# A nanobody against a bacterial acyl carrier protein

We start with a nanobody that sits against the helices and loops of a bacterial acyl carrier protein.

Target: MQRNEIIDGVKQCLLECVRTEADKITLKSKIIDDLGADSLDLLDIIFTLERKFKIKIKQGEIIKMAQEGIPAEDFQQNDRLMPKGVERLKEVLSEVDVDEIKEGMSTAKIPYLFNVETFVKIVERNLAKKS

Starting nanobody: QVQLQESGGGLVQAGGSLRLSCAASAAIFRSYDTGWYRQAPGKERAAAAAANLSGNTVAADSVKGRFTISRDNAKNTVYLQMNSLKPEDTAVYYCAAGNIVLFAPSYWGQGTQVTVSS

Computed backbone of the complex, before any changes:
Amino acid sequence: MQRNEIIDGVKQCLLECVRTEADKITLKSKIIDDLGADSLDLLDIIFTLERKFKIKIKQGEIIKMAQEGIPAEDFQQNDRLMPKGVERLKEVLSEVDVDEIKEGMSTAKIPYLFNVETFVKIVERNLAKKS
Amino acid sequence: QVQLQESGGGLVQAGGSLRLSCAASAAIFRSYDTGWYRQAPGKERAAAAAANLSGNTVAADSVKGRFTISRDNAKNTVYLQMNSLKPEDTAVYYCAAGNIVLFAPSYWGQGTQVTVSS
């Protein structure tokens, strides 16, 4: 499946799940702050992507990828990102500007980093696992 | 100290109903989104339903229309009303709080078994 087909499919899922307009949806658009999603719309988007693309998206995929190979306390302490957690999260969320991911940032704010490309990459990764 | 505690699980016949309760500490209940996850035998734990602090809810397609999550702010309690139960709903059900959307909540209950017989 071509990337532009995946982008179009993600855009359609966003229009189903979030009260937004098609012309506001770009790869850089923040799902929460730019498109007006709440924290649970992200979960609904995941469910809808699984149905649309016939994939299974692992629970905690982004966090599991960021924590792989390091102790949990090196990722976060008291719901705040530690320096190693910041480094790993920047690697996993390479579509997000590095200046947005900061030491001491609350893990509750991680969903606010997600943009449209974040979901395109999730679909791409999980489609690759099917083959 | 126990921060999330489930109750209400058990054995039920297909087509029946159960209501799960999750008692939460006041600090957790007022600070975090909450949800119900389930783990069927041989499968990964997966979100079934979640609610945010504003009262908005979401449910997985497999349970939409049958399961309803709700919050009781006076009792710091989250409920899962499960109707029209099917054998495939058999699982350990976990209450969870925190970053529900990341599928990695910070707080978990100990789990309650729900068994649906045919």
């Amino acid at each position: 499946m071509q990337r532009n087909e995946i982008i179009d499919g993600v855009k359609q899922c966003l229009l189903e799940c979030v009260r937004t307009e098609a012309d506001k949806i770009t790869l850089k658009s923040k799902i929460i702050d730019d498109l007006g999603a709440d924290s649970l719309d992200l979960l609904d988007i995941i469910f809808t992507l699984e149905r649309k693309f016939k994939i299974k998206i692992k629970q905690g995929e982004i966090i599991k990828m960021a924590q792989e190979g390091i102790p949990a306390e090196d990722f976060q302490q008291n719901d705040r990102l530690m320096p190693k957690g910041v480094e790993r999260l920047k690697e996993v969320l390479s579509e997000v500007d590095v200046d947005e991911i900061k030491e001491g940032m609350s893990t509750a704010k991680i969903p606010y980093l997600f943009n449209v490309e974040t979901f395109v990459k999730i679909v791409e990764r999980n489609l690759a696992k099917k083959s | 100290q126990v921060q999330l505690q489930e109750s209400g699980g058990g054995l039920v016949q297909a087509g029946g109903s159960l209501r799960l309760s999750c008692a939460a500490s006041a600090a957790i209940f007022r600070s975090y989104d909450t949800g119900w996850y389930r783990q069927a035998p041989g499968k990964e734990r997966a979100a079934a339903a979640a609610a945010n602090l504003s009262g908005n809810t979401v449910a997985a397609d497999s349970v939409k229309g049958r399961f309803t999550i709700s919050r009781d702010n006076a009792k710091n309690t989250v409920y899962l009303q499960m109707n029209s139960l099917k054998p495939e709903d058999t699982a350990v059900y976990y209450c969870a709080a925190g970053n529900i959307v990341l599928f990695a909540p910070s707080y978990w209950g100990q789990g309650t078994q729900v068994t649906v017989s045919s």

Numbering runs sequentially along each chain, without an antibody scheme. Every structure and every change in binding here is computed, and none is confirmed by measurement.

The nanobody's framework rests on the target's Leu43 and Phe47, and its Asp61 forms a salt bridge with the target's Arg51. CDR1 hydrogen-bonds to the target's Ser39 and Asp79, CDR2 covers Leu40, and CDR3 reaches Leu42 and Phe114. Each trial mutates the reference, the best design so far.

## Ala51 to Leu, Asn52 to Leu

In CDR2, Ala51 grazes the target's Leu40 and Asn52 packs against it. With leucines at both positions, predicted binding is weaker than for the reference. No reliable pose emerges, so crowding is only a guess.

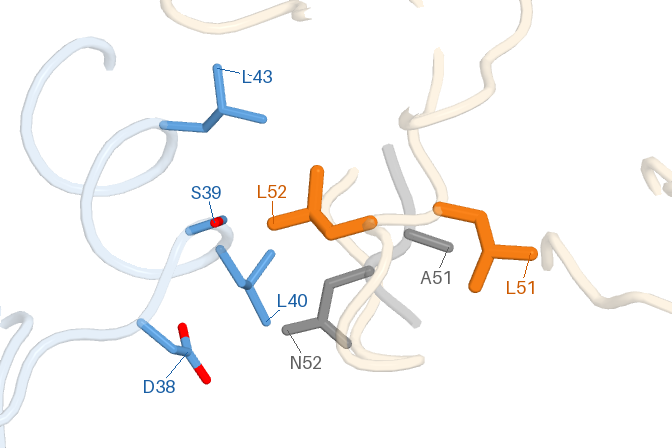
Asn52 to Leu and Ala51 to Leu near the target's Ser39 and Leu40, with old side chains gray, new ones orange and target residues blue. Only one of the repeated predictions is pictured each time, with dashes for its possible hydrogen bonds; some don't hold up in repeat predictions, and the text doesn't count them.

## Asn52 to Ser, Phe103 to Gly, Tyr107 to Phe

Asn52 lies on the target's Leu40. In CDR3, Phe103 brushes the target's Gln59 and Gly60, and Tyr107 its Asp79. When it comes to these mutations, modelled binding gets worse. The pose is uncertain, and we cannot separate the three effects.

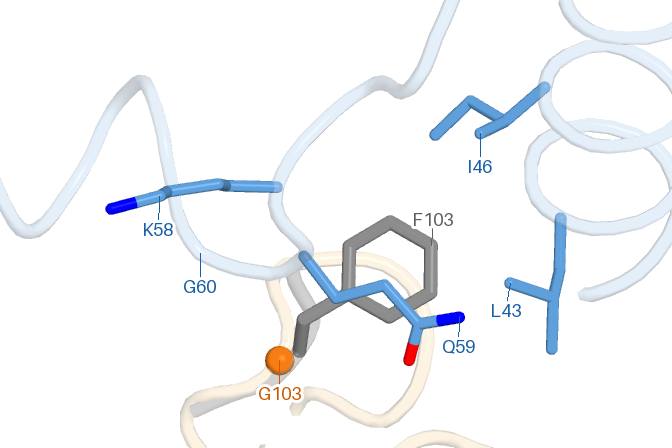
Phe103 to Gly, with the target's Leu43, Gln59 and Gly60.

## Tyr32 to Asn, Phe103 to Asn

Tyr32, in CDR1, hydrogen-bonds to the target's Asp79, while Phe103 skims its Gln59 and Gly60. Following both mutations, the target is predicted to be bound about as well as by the reference, which stays. Asn32 has no lasting contact, and Asn103 packs against the target's Leu43 and Gln59. The nanobody's Leu102 loses a backbone hydrogen bond, so gains and losses may cancel.

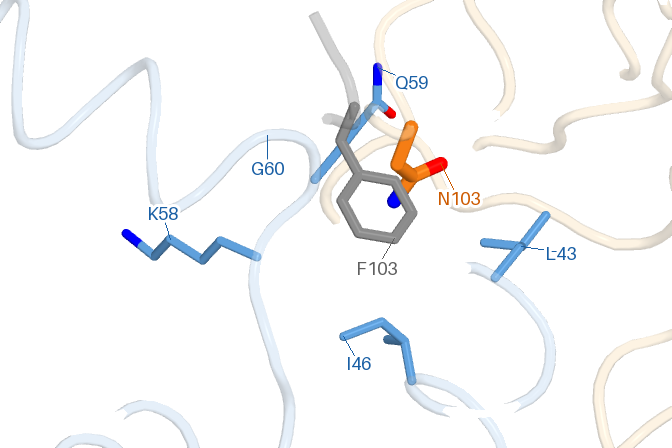
Phe103 to Asn, with the target's Leu43 and Gln59.

## Tyr32 to His, Asp33 to Leu, Ser106 to Asp

Tyr32 and Asp33 hydrogen-bond to the target's Asp79 and Ser39 respectively, and Ser106 in CDR3 grazes Asp79. The computed outcome leaves the complex about as stable, and we keep the reference. His32 and Asp106 make no steady contact, while Leu33 rests on the target's Ser39 and Leu40. The bond to Asp79 again looks dispensable.

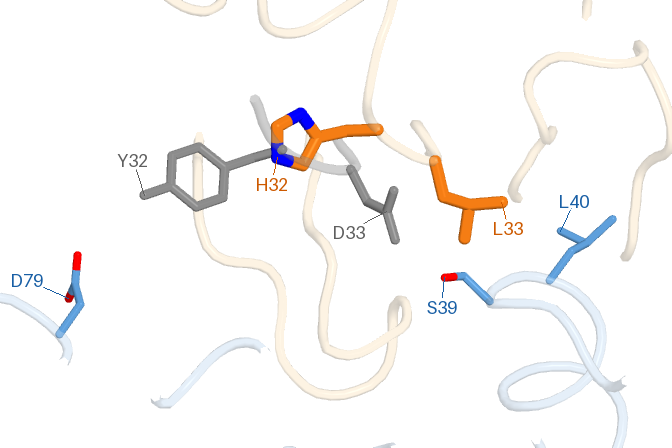
Asp33 to Leu and Tyr32 to His, with the target's Ser39, Leu40 and Asp79.

## Pro105 to Val, Ser106 to Val, Tyr107 to Trp

These CDR3 residues make only glancing contact, Pro105 with the target's Gln59 and the others with its Asp79. For this set, the model expects binding to fall. It finds no dependable pose; perhaps this stretch helps shape the loop.

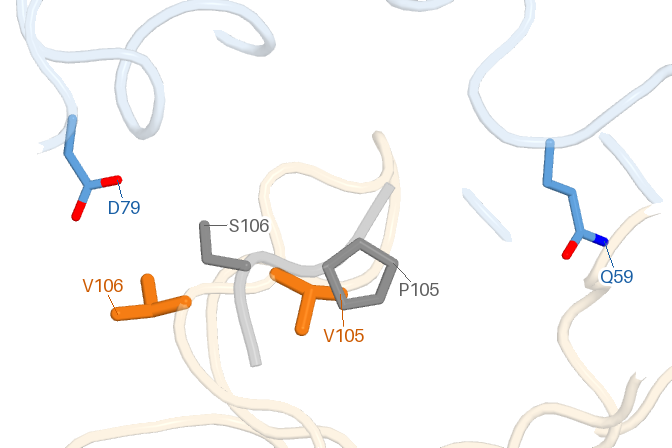
Ser106 to Val and Pro105 to Val, with the target's Gln59 and Asp79.

## Asn56 to Arg, Leu102 to Met

Asn56, in CDR2, just reaches the target's Asp38 and Leu40. Leu102 packs on the target's Phe114 and shares a backbone hydrogen bond with its Gly60. With both mutations in place, predicted binding is stronger, and this becomes the reference.

Arg56 forms salt bridges with the target's Asp38 and Asp41 and lies against Leu40. Met102 only brushes the target's Ser39 and Leu43. A positive charge beside an acidic patch is the likelier explanation, though the mutations come together.

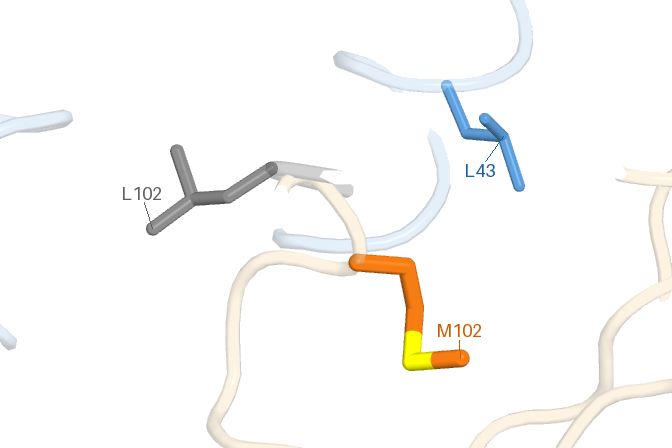
Leu102 to Met near the target's Leu43, with the old binder laid onto the new pose.

## Arg56 to Tyr

Arg56 pairs with the target's Asp38 and Asp41. When tyrosine alone replaces it, modelled binding gets worse. There is no trustworthy pose, but a neutral ring cannot form salt bridges, which suggests the charge matters.

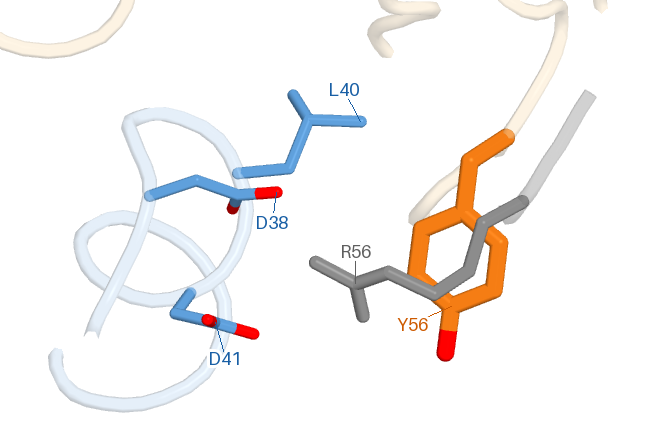
Arg56 to Tyr, with the target's Asp38, Leu40 and Asp41.

## Val101 to Asn, Phe103 to Leu, Ala104 to Asp

In the current reference, Val101 packs on the target's Leu42 and Pro111. Phe103 meets its Leu42, Ile46 and Phe114, with a backbone hydrogen bond to Gly60, while Ala104 has no steady partner. Following these mutations, the target is predicted to be bound far better, and we carry all three forward.

Asn101 keeps the target's Pro111, Leu103 lies on its Leu42 and Leu43, and Asp104 grazes its Gln59 and Ile63. Leucine may fit this hydrophobic surface more comfortably, but the contacts do not explain so large a gain.

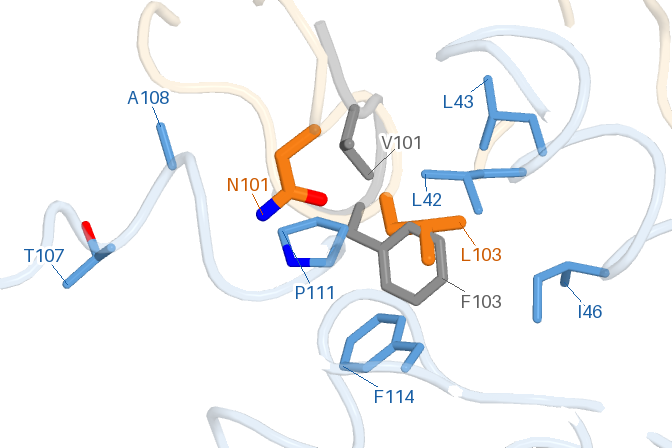
Phe103 to Leu and Val101 to Asn, with the target's Leu42, Leu43 and Pro111.

## Asp33 to Thr, Ala50 to Met, Arg56 to Trp

Asp33 hydrogen-bonds to the target's Ser39, Ala50 in CDR2 skims its Leu40 and Leu43, and Arg56 holds its two aspartates. The computed outcome is a greatly destabilized complex. Without a reliable pose, we can only suspect the lost charge, the added bulk, or both.

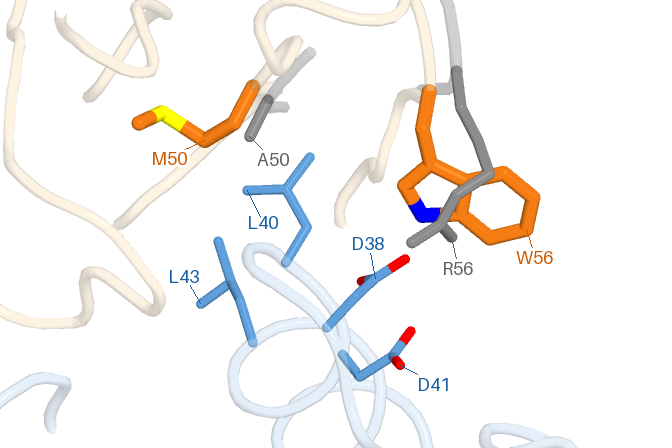
Arg56 to Trp and Ala50 to Met, with the target's Asp38, Leu40, Asp41 and Leu43.

## Arg56 to Trp, Asn99 to Gln, Asn101 to Lys

Arg56 bridges to the target's aspartates, while in CDR3 Asn99 brushes its Ser39 and Asn101 rests on its Pro111. For these mutations, the model expects binding to fall sharply. Again the pose is unresolved, and again the loss of arginine is a plausible contributor.

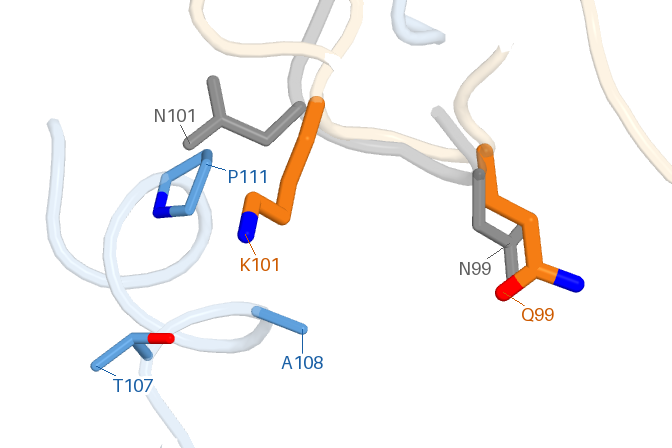
Asn101 to Lys and Asn99 to Gln, with the target's Thr107, Ala108 and Pro111.

## Asn52 to Asp

Asn52 packs against the target's Leu40. With aspartate in place, predicted binding is about the same, so the reference stands. Asp52 keeps that packing but puts a negative charge near the target's Asp38. New hydrogen bonds from CDR3 to the target's Gln59 and Gly60 may offset the repulsion.

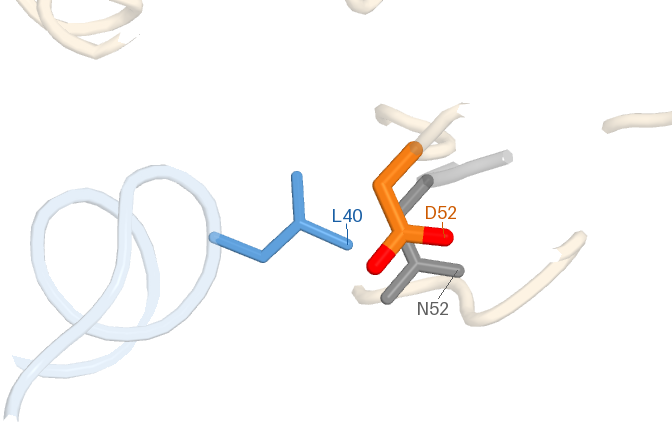
Asn52 to Asp, with the target's Leu40.

## Arg56 to Tyr, with the remodelled CDR3

Arg56 still contacts the target's Asp38, Asp41 and Leu40. When it comes to tyrosine in this background, modelled binding gets worse. This time we have a pose: Tyr56 only grazes the target's Leu40 and Asp44, and the salt bridges are gone. That supports the case for a positive charge here.

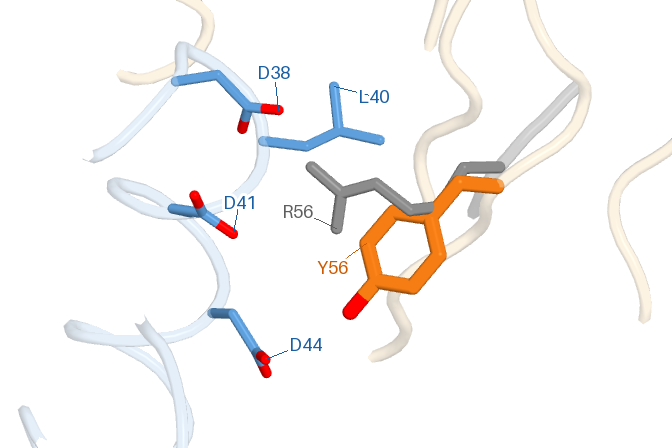
Arg56 to Tyr, with the target's Asp38, Leu40, Asp41 and Asp44.

## Asn52 to Leu, Ile100 to Thr

Asn52 sits on the target's Leu40, and Ile100 in CDR3 on its Ile32 and Tyr112. Following both mutations, the target is predicted to be bound less well. Leu52 touches the target's Asp38 and Leu40, while the nanobody's Arg56 comes off Leu40. Thr100 keeps the target's Tyr112 and hydrogen-bonds to its Ala108 backbone, but loses Ile32. That bond may be a poor trade for hydrophobic packing.

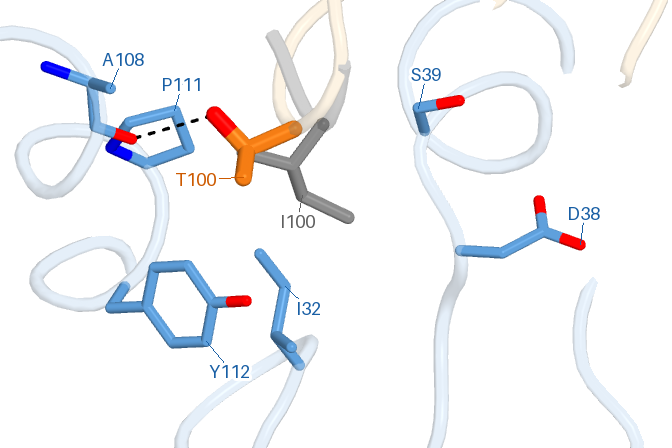
Ile100 to Thr, with the target's Ile32, Ala108 and Tyr112.

## Arg56 to Tyr, Asn101 to Tyr

Arg56 pairs with the target's aspartates, and Asn101 touches its Pro111. The computed outcome strongly destabilizes the complex. Tyr56 keeps only the target's Leu40, and Tyr101 packs on its Leu42 and Pro111. The nanobody's Glu44 also loses a salt bridge to the target's Lys64. The drop exceeds that for Tyr56 alone, so Tyr101 probably adds a cost.

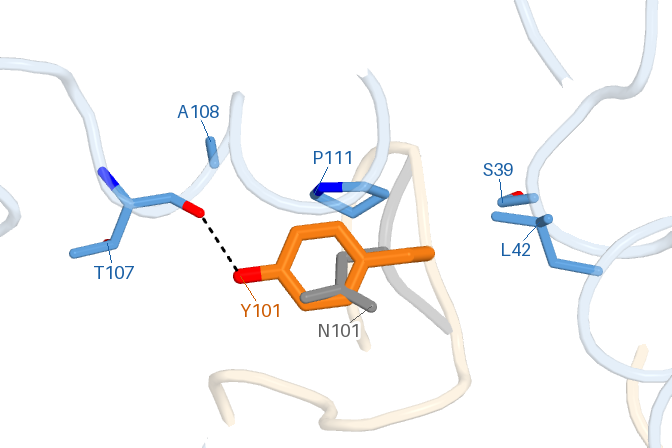
Asn101 to Tyr, with the target's Leu42 and Pro111.

## Asn101 to Ser, Leu103 to Arg

Asn101 rests on the target's Pro111, and Leu103 on its Leu42 and Leu43. For this pair, the model expects binding to fall steeply. Ser101 shifts to the target's Ser39 and Leu42, and Arg103 makes just a backbone hydrogen bond to its Gln59. The nanobody's Ile100 and Met102 lose packing too. A long, charged side chain probably suits these leucines poorly.

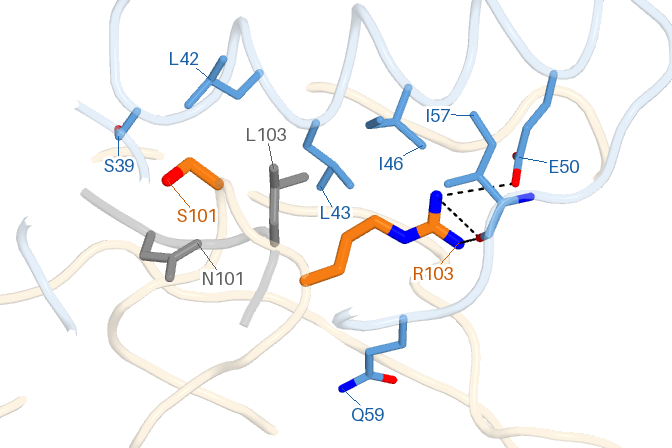
Leu103 to Arg and Asn101 to Ser, with the target's Ser39, Leu42, Leu43 and Gln59.

## Asn101 to Val, Asp104 to Glu

Asn101 contacts the target's Pro111, and Asp104 skims its Gln59 and Ile63. With both mutations in place, predicted binding is far weaker. Val101 has no stable contact, while Glu104 reaches the target's Gly60, Ile63 and Pro111. The nanobody's Ile100 leaves the target's Tyr112, and Leu103 leaves its Leu43, suggesting that the loop settles differently.

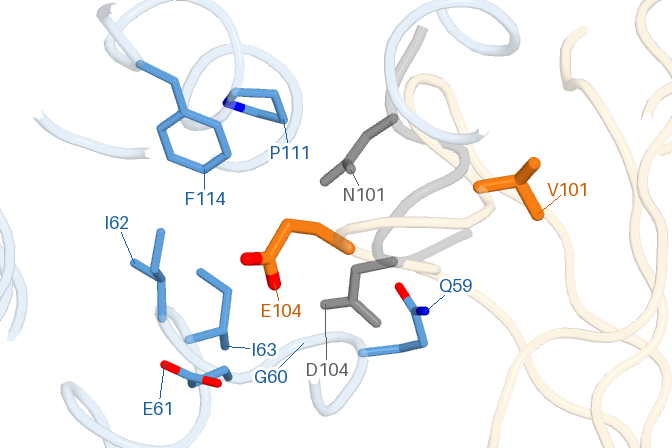
Asp104 to Glu and Asn101 to Val, with the target's Gly60, Ile63 and Pro111.

## Asn52 to Gln, Ile100 to Ala

Asn52 meets the target's Leu40, and Ile100 its Ile32 and Tyr112. When it comes to this pair, modelled binding gets worse. Gln52 adds hydrogen bonds to the target's Asp38 and Ser39, but Ala100 only brushes its Ser39 and Tyr112. Lost hydrophobic packing is the likelier cause, although Ile100 never changes alone.

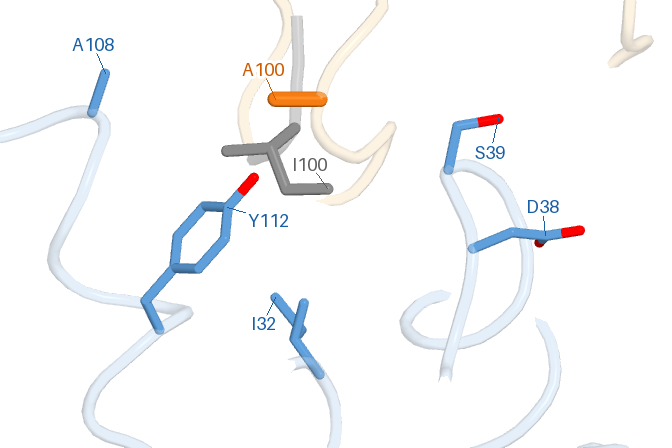
Ile100 to Ala, with the target's Ile32, Ser39 and Tyr112.

## Asn99 to Gly

Asn99 lightly touches the target's Ser39. Following this mutation, the target is predicted to be bound better, and we have a new reference. Gly99 makes the same light contact. The nanobody's Asp104 now packs on the target's Gly60, while Val58 leaves its Phe47. These shifts hardly explain the gain; glycine's backbone freedom may help CDR3 settle.

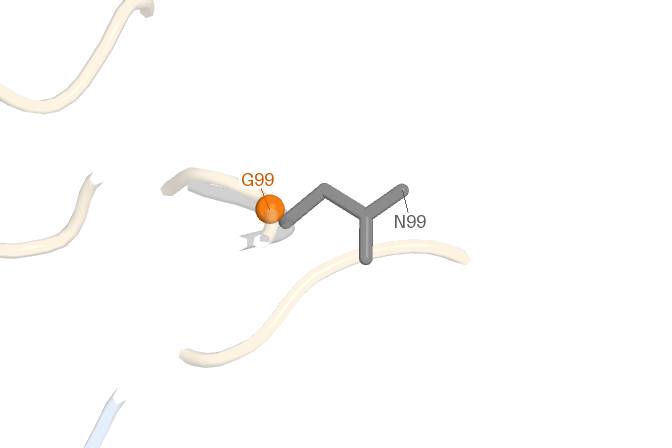
Asn99 to Gly, with no target residue close enough to be drawn.

## The resulting design

The best design overall carries Arg56, Gly99, Asn101, Met102, Leu103 and Asp104. It is predicted to bind far better than the start, with a confidently modelled interface.

Final nanobody: QVQLQESGGGLVQAGGSLRLSCAASAAIFRSYDTGWYRQAPGKERAAAAAANLSGRTVAADSVKGRFTISRDNAKNTVYLQMNSLKPEDTAVYYCAAGGINMLDPSYWGQGTQVTVSS

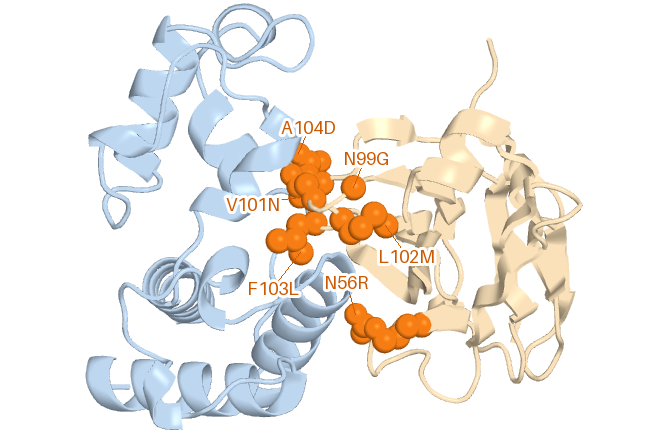
The whole final complex, with the target pale blue, the nanobody pale orange and side chains that differ from the start as orange spheres.

## What this target wants

The predictions favor hydrophobic cover with matching charges around it. The nanobody's Val58, Met102 and Leu103 together cover the target's Leu40, Leu42 and Leu43, and its Ala47 and Ala60 rest on the target's Phe47. Position 100 appears to want a substantial hydrophobic side chain against the target's Ile32 and Tyr112.

The clearest predicted preference is arginine at nanobody position 56, facing the target's Asp38 and Asp41. Acidic framework residues, Glu44 and Asp61, meet the target's Lys64 and Arg51. In CDR3, glycine is favored at 99, and Asn101, Leu103 and Asp104 are favored as a set.

The predictions argue against aromatic rings at 56 and, less firmly because those mutations come in combinations, against a smaller residue at 100, a bulky one at 101 or arginine at 103. On this surface, extra contacts alone do not ensure stronger predicted binding.